Researcher: The target is a PqqD family protein from Micrococcales, possibly a single domain of it: MTIQLKRGVVFSEADGQSVLTGAGRRAAYYRLNEVGTISLGLMLEGASADAAAEIVSERYSVGVDQVRADIGALVDDLRAADLIRAPKR

The starting design is a 91-residue minibinder: MSKTEYELDKLIKTIKKKKKFSSEEIKEIIKKMKEIVKNSKISKDEKKSLLSWLEEMEDKLIKIPKDEENPDGFIALLLISIALALRELIN

Predicted structure:
């Protein structure tokens, strides 16, 4: 799965949190916690969802299946908010 | 660098220096962003869309709860993100 931000969508992060903003889009912004920030950042740099899940799982000692599910939900939310392009699984 | 890029970058630097944001300061920052949009070369329809969006963002920024952990940090992050989004769309 490859993720790209739509035109005009900006990913900004500070202090373990982040936000996606897309001027003129339906969702004014989308806030992410620390885990979501790392996961999305990895995928925007080219990691697959599975690769991101493995890295996050190891870093935070969380089951990989739980991280994979959380990433899937995140991607679904961002797609519904018209913030990213990502094919369905 | 265009005039609108310069003004947005200057605004971002100002936001980064602030540690607290009053509602009045948020409104003033958003007003500056609206003026940058009004003075840009994008279409009339795009200006209308962005100005409406900035009003929505202003309302959301003012309503960020004070009992959040580090609300001013999130306000700054969001204001910077808004400025960067405008910078991308106006150019």

Where do they meet?

Modeller: The binder's third and fourth helices lie against target strands bearing V10, V19, T21 and R31, and loop residues including G22 to G24, A28 and Y29. Most contacts involve packing, with hydrogen bonds to target T21 and a salt bridge from binder E68 to target R31. All structures and binding outcomes here are computed, not measured.

Researcher: What happens with K to N at position 60 and L to F at position 77 of the binder?

Modeller: The pair is predicted to weaken binding greatly. Binder K60, in helix 3, originally rests on target A28 and Y29, while L77, in helix 4, nestles among target S12, E13, Q17, S18 and V19. The variant has no reliable placement. A ring may crowd that patch, but either substitution could be responsible.

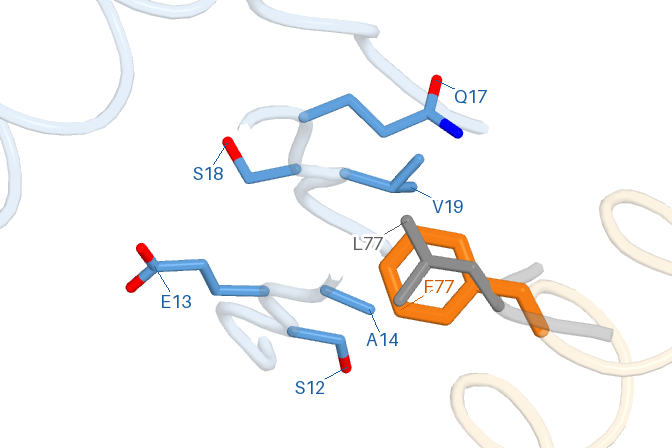
L to F at position 77, with the old side chain gray, the new one orange and target residues, including S12, Q17 and V19, blue. Here and below, any dashes link polar atoms that lie close in one sampled model; the text follows the consensus of the predictions, so the two can differ.

Researcher: And L to G at position 78 with S to L at position 81?

Modeller: That design is far inferior by the score. In helix 4, L78 touches target V19 and Y29, and S81 hydrogen-bonds to target T21. Glycine removes a side chain and leucine replaces a hydroxyl with bulk. Either might spoil the fit, though the new arrangement is uncertain.

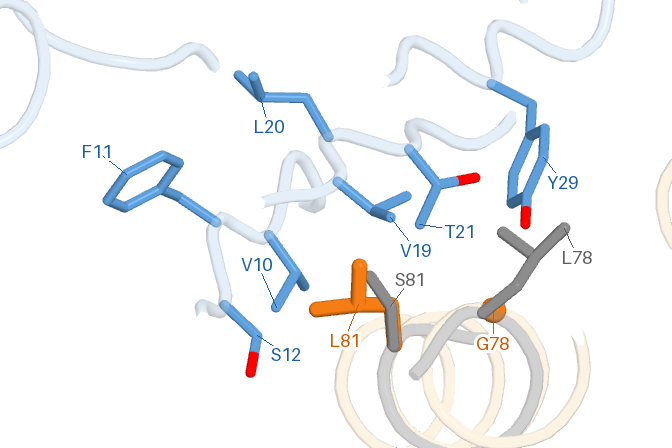
L to G at position 78 and S to L at position 81, near target V19, T21 and Y29.

Researcher: What about L to Y at position 78 alone?

Modeller: A much weaker binder is expected, with no dependable pose. The space beside target V19 and Y29 may suit leucine better than a larger, rigid ring with a polar tip.

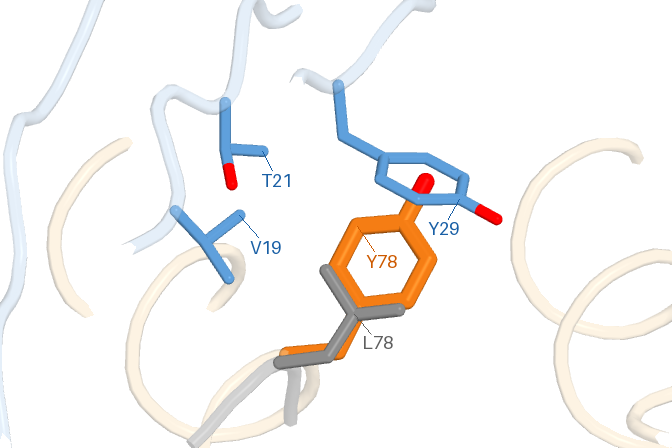
L to Y at position 78, beside target V19, T21 and Y29.

Researcher: How about F to Y at position 74 and L to M at position 84?

Modeller: Together they are predicted to weaken binding, so the starting sequence remains the working design. Along helix 4, F74 meets target Y29 and R31, and L84 meets target V10. The new contacts are unresolved, and this pair cannot separate the added hydroxyl from the more flexible methionine.

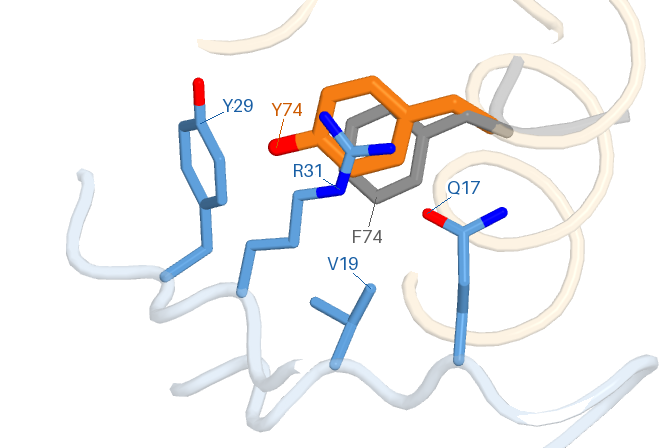
F to Y at position 74, with target Q17, V19, Y29 and R31.

Researcher: What does G to K at position 73 do?

Modeller: It is superior by the score and enters the working design. The glycine, in helix 4, only grazes target Q17, whereas lysine reaches target D15 and forms a salt bridge. Binder W53 also gains contact with target T21. Pairing opposite charges plausibly helps, as may lysine's greater preference for helices.

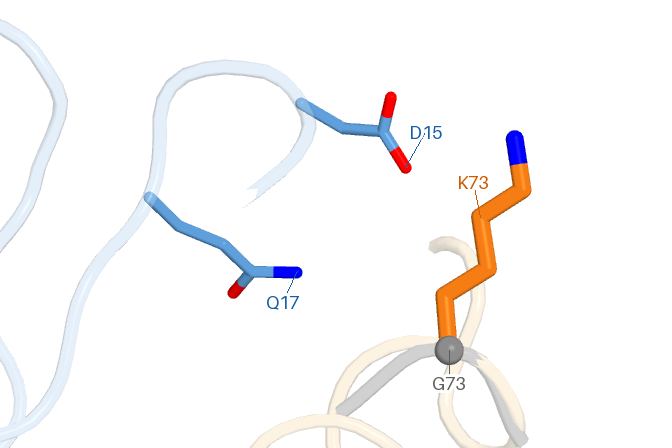
G to K at position 73, near target D15 and Q17.

Researcher: And S to A at position 81 with L to E at position 89?

Modeller: These are predicted to strengthen binding, and both carry forward. Binder S81 hydrogen-bonds to target S12 and T21 at this stage, while alanine just brushes that area. Farther along helix 4, E89 keeps leucine's contact with target A23 but loses target G8. Binder A85 gains target G22, although the K73 salt bridge and some helix 3 packing disappear. The contacts do not readily explain the gain; alanine may favor the helix, or glutamate may suit an exposed edge.

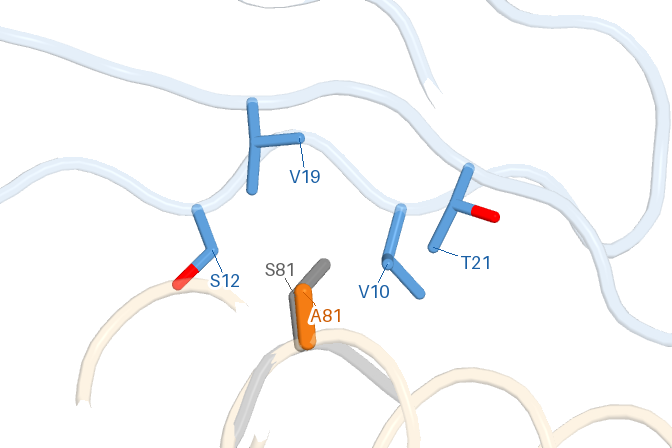
S to A at position 81, facing target V10, S12, V19 and T21.

Researcher: What about K to F at position 60 and K to Y at position 73?

Modeller: This is expected to be a much weaker binder. K60 lies against target A28 and Y29, and K73 sits at the fringe of target D15 and Q17. Losing positive charge or flexibility could matter, but the variant cannot be placed with confidence.

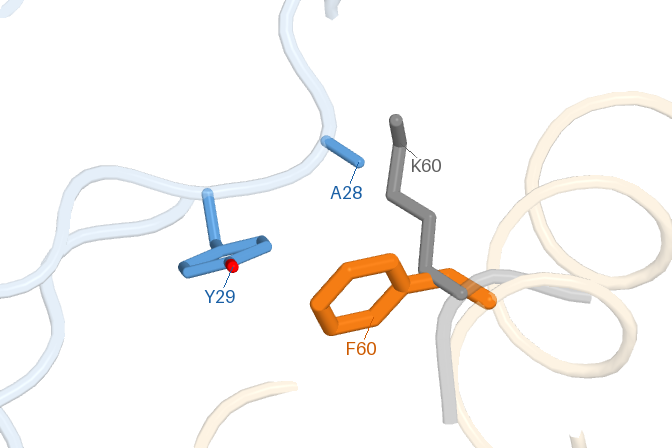
K to F at position 60, beside target A28 and Y29.

Researcher: And K to F at position 73 with F to L at position 74?

Modeller: By the score, it is inferior. Binder F73 makes fuller contact than lysine, lying on target A14, D15 and Q17. However, position 74 keeps only target R31, losing Q17 and Y29, and binder K60 shifts from target Y29 toward A27. Uncovering Y29 may outweigh the new packing.

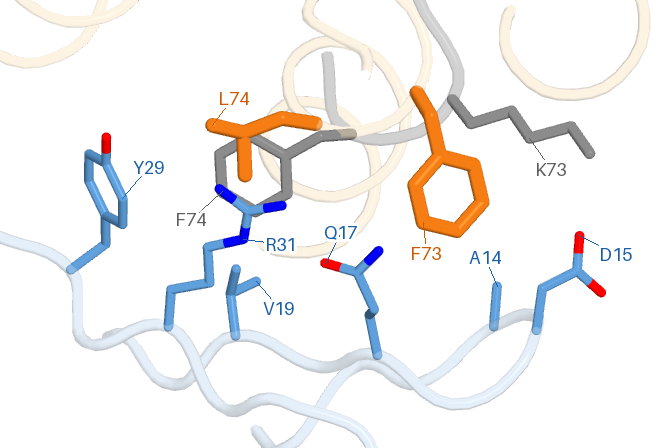
K to F at position 73 and F to L at position 74, with target D15, Q17, Y29 and R31.

Researcher: How does L to F at position 78 fare?

Modeller: It is predicted to weaken binding sharply. Both side chains touch target Y29, and binder F74 and A81 even gain target V19, so the contacts do not explain it. As with tyrosine, a ring may be an awkward shape here.

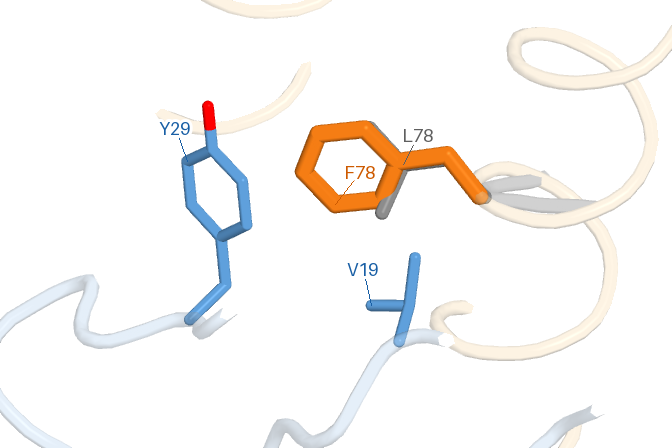
L to F at position 78, near target V19 and Y29.

Researcher: What about A to V at position 85?

Modeller: The two designs are about level by the score, so alanine stays. This helix 4 residue sits against target V10, G22 and A23, and valine adds T21. Binder W53 gains a hydrogen bond to the target's G22 backbone but loses G24, while binder L50 leaves target A23. Gains and losses may cancel.

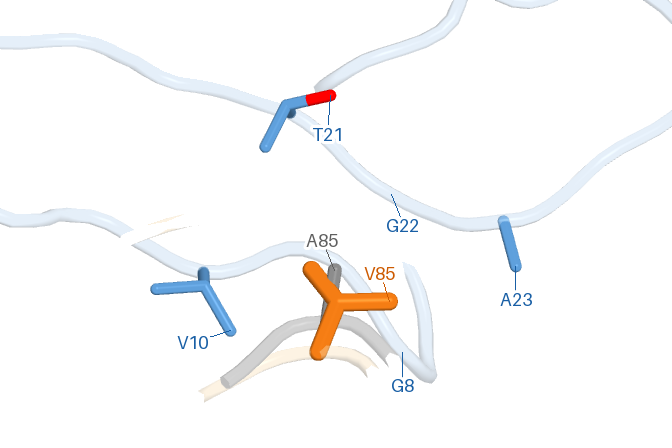
A to V at position 85, among target V10, T21, G22 and A23.

Researcher: And W to F at position 53 with I to E at position 82?

Modeller: The result is far inferior by the score. W53, in helix 3, spans target G22 to G24, while I82, in helix 4, hardly reaches target T21. No trustworthy pose emerges. The smaller ring may cover the loop poorly, or glutamate may put charge in a sheltered spot.

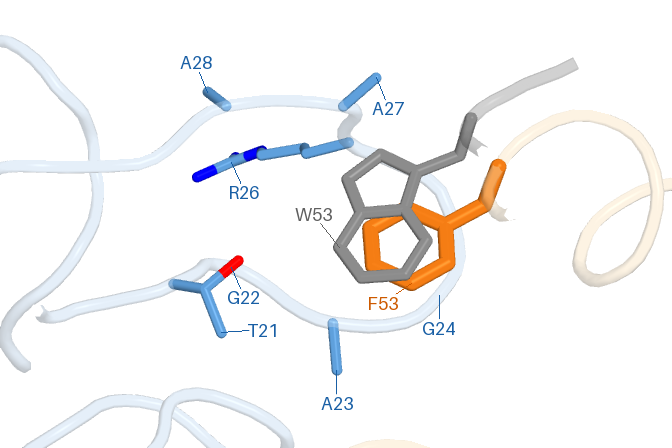
W to F at position 53, along target G22, A23 and G24.

Researcher: What if L to F at position 78 comes with A to P at position 85?

Modeller: Binding is predicted to weaken greatly. It is unclear what becomes of the old contacts with target Y29, V10, G22 and A23. Binder F78 is already unfavorable alone, and proline, lacking a backbone amide hydrogen, may also distort helix 4.

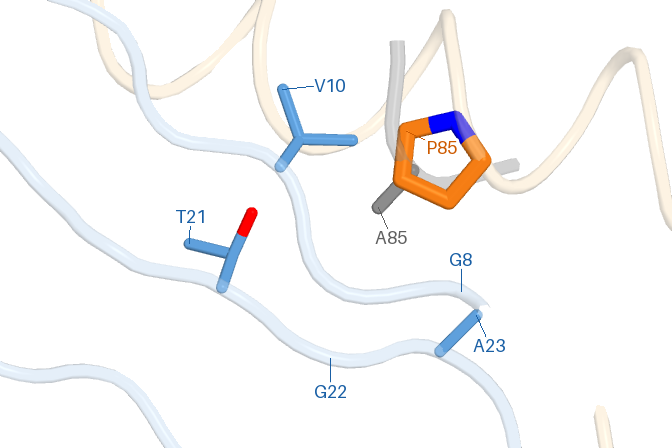
A to P at position 85, near target V10, G22 and A23.

Researcher: And L to M at position 84 by itself?

Modeller: Predicted binding is essentially unchanged, and leucine stays. Both residues lean on target V10, which seems to accept either of these similarly sized nonpolar chains.

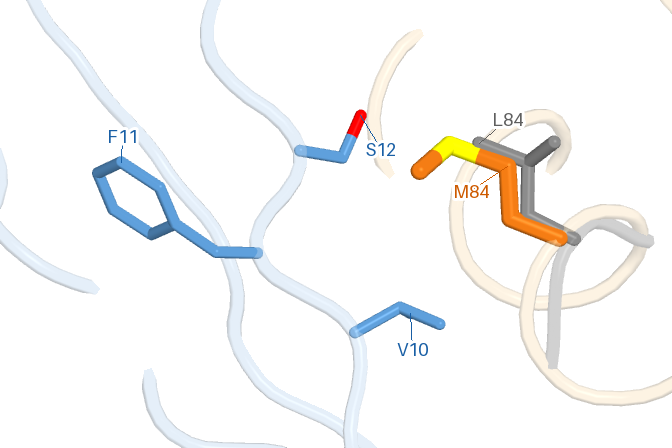
L to M at position 84, beside target V10, F11 and S12.

Researcher: How about S to Q at position 49 with L to P at position 84?

Modeller: That design is expected to be a far weaker binder. In helix 3, Q49 turns a glancing contact with target G24 into packing and a hydrogen bond to its backbone. Binder P84 still touches target V10, but neighboring A85 loses target V10 and G22. Proline may disturb helix 4 enough to outweigh any gain.

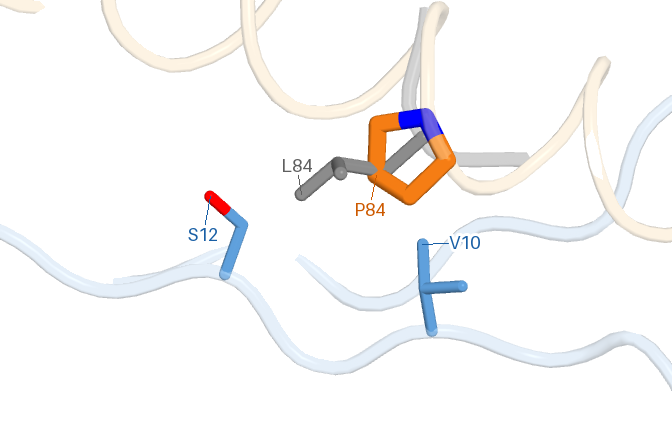
L to P at position 84, with target V10 and S12.

Researcher: What about A to G at position 85 and E to V at position 88?

Modeller: This pair is inferior by the score. Glycine gives up alanine's snug fit against target V10, G22 and A23, while position 88, a turn along the helix, only skims target G8 either way. The missing methyl group is a plausible cause, though valine may contribute.

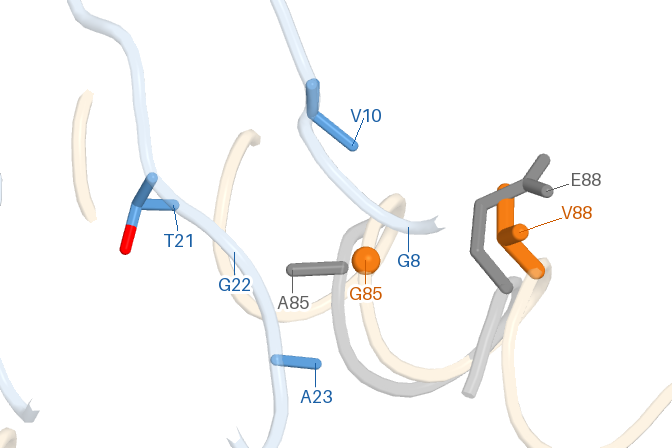
A to G at position 85 and E to V at position 88, near target G8, V10 and A23.

Researcher: And L to N at position 50 with E to L at position 88?

Modeller: They are predicted to weaken binding severely. L50, in helix 3, contacts target A23, whereas binder E88 scarcely meets target G8 and V10. Polar asparagine may be a poor partner for alanine's methyl group, but the variant's placement is too uncertain to tell.

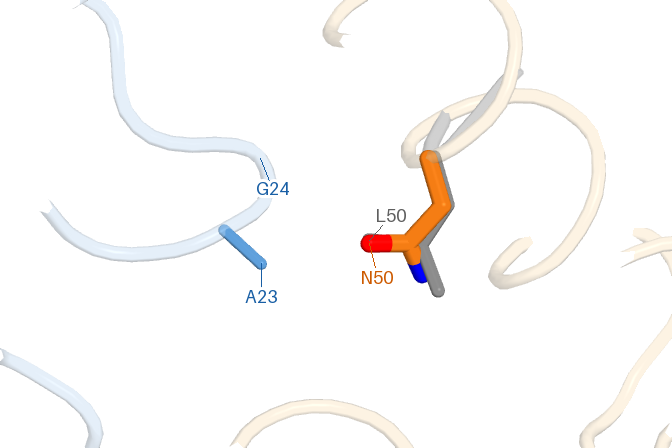
L to N at position 50, overlaid on the working design's pose, beside target A23 and G24.

Researcher: What does F to Y at position 74 do alone?

Modeller: It is far inferior by the score. The ring keeps target R31 but loses Q17 and Y29, and the return of binder K73's salt bridge does not compensate. The hydroxyl probably fits poorly here. That also makes tyrosine the likelier cause in its earlier pairing with methionine.

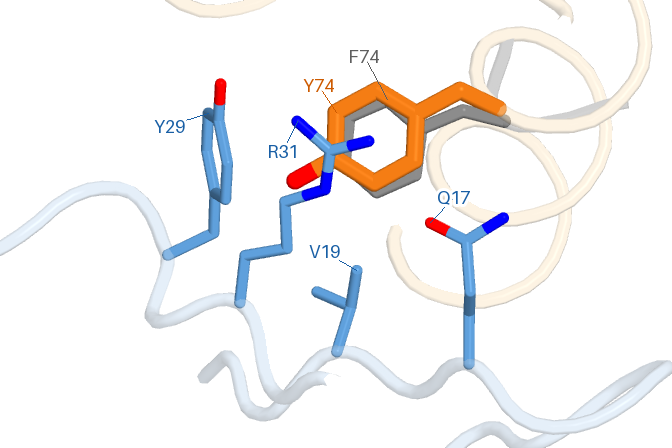
F to Y at position 74, among target Q17, V19, Y29 and R31.

Researcher: And L to Y at position 50 with L to K at position 84?

Modeller: A stronger binder is expected, and this becomes the working design. Binder Y50 keeps target A23 and extends to G24, where a flat ring can lie against exposed backbone. Binder K84 retains target V10, presumably through its hydrocarbon stem, and binder F74 gains target V19. Broader loop coverage may help, but neither substitution is isolated.

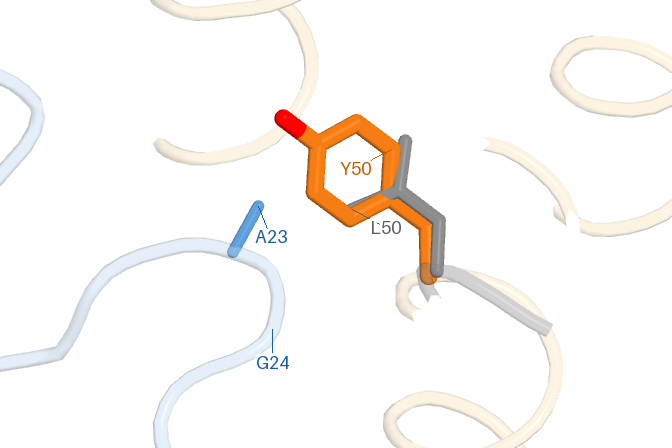
L to Y at position 50, beside target A23 and G24.

Researcher: What about N to D at position 70 and A to V at position 85?

Modeller: These are predicted to weaken binding, so neither is kept. Position 70, in a binder loop, has no lasting target contact either way. Valine again adds target T21, and helix 3 gains target A27, but binder Y50 and W53 both lose target G24. Since valine makes little difference earlier, the cause could be aspartate or valine's changed surroundings.

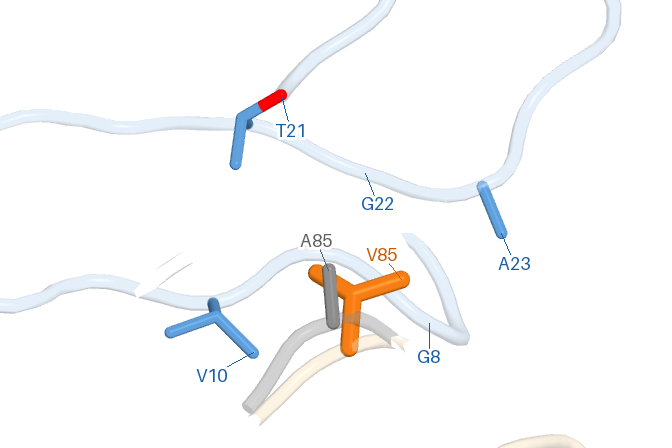
A to V at position 85, with target V10, T21, G22 and A23.

Researcher: Which design comes out best overall?

Modeller: The one carrying Y50, K73, A81, K84 and E89, which has a confidently predicted interface and is far superior to the start by the score: MSKTEYELDKLIKTIKKKKKFSSEEIKEIIKKMKEIVKNSKISKDEKKSYLSWLEEMEDKLIKIPKDEENPDKFIALLLIAIAKALREEIN

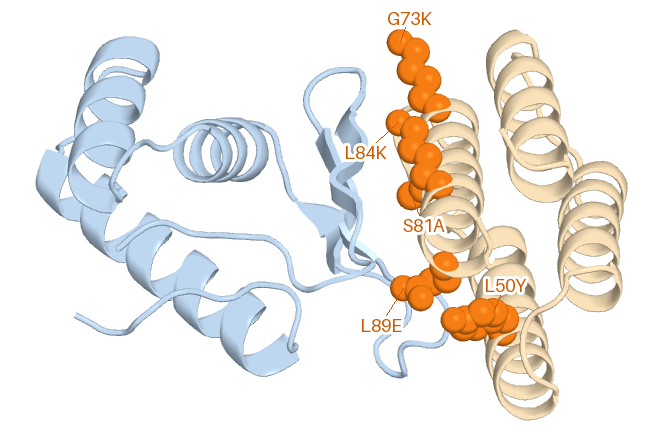
The whole final complex, with the target pale blue, the binder pale orange and side chains that differ from the start as orange spheres.

Researcher: So what does this target want from a binder?

Modeller: The predictions favor a closely fitted, largely nonpolar center: binder F74, L77 and L78 over target V19 and Y29, with small residues at 81 and 85. In helix 3, aromatic Y50 and W53 cover the target loop around A23 and G24, while M57 and K60 meet target A28 and Y29. At the edge, they favor complementary charges, with binder E68 by target R31 and binder K73 near target D15, although the latter salt bridge comes and goes. Position 84 accepts leucine, methionine or lysine against target V10.

They most clearly disfavor rings at 78 and tyrosine at 74. Paired substitutions also suggest avoiding proline or glycine in helix 4's contact face, shrinking W53 or F74, and replacing K60.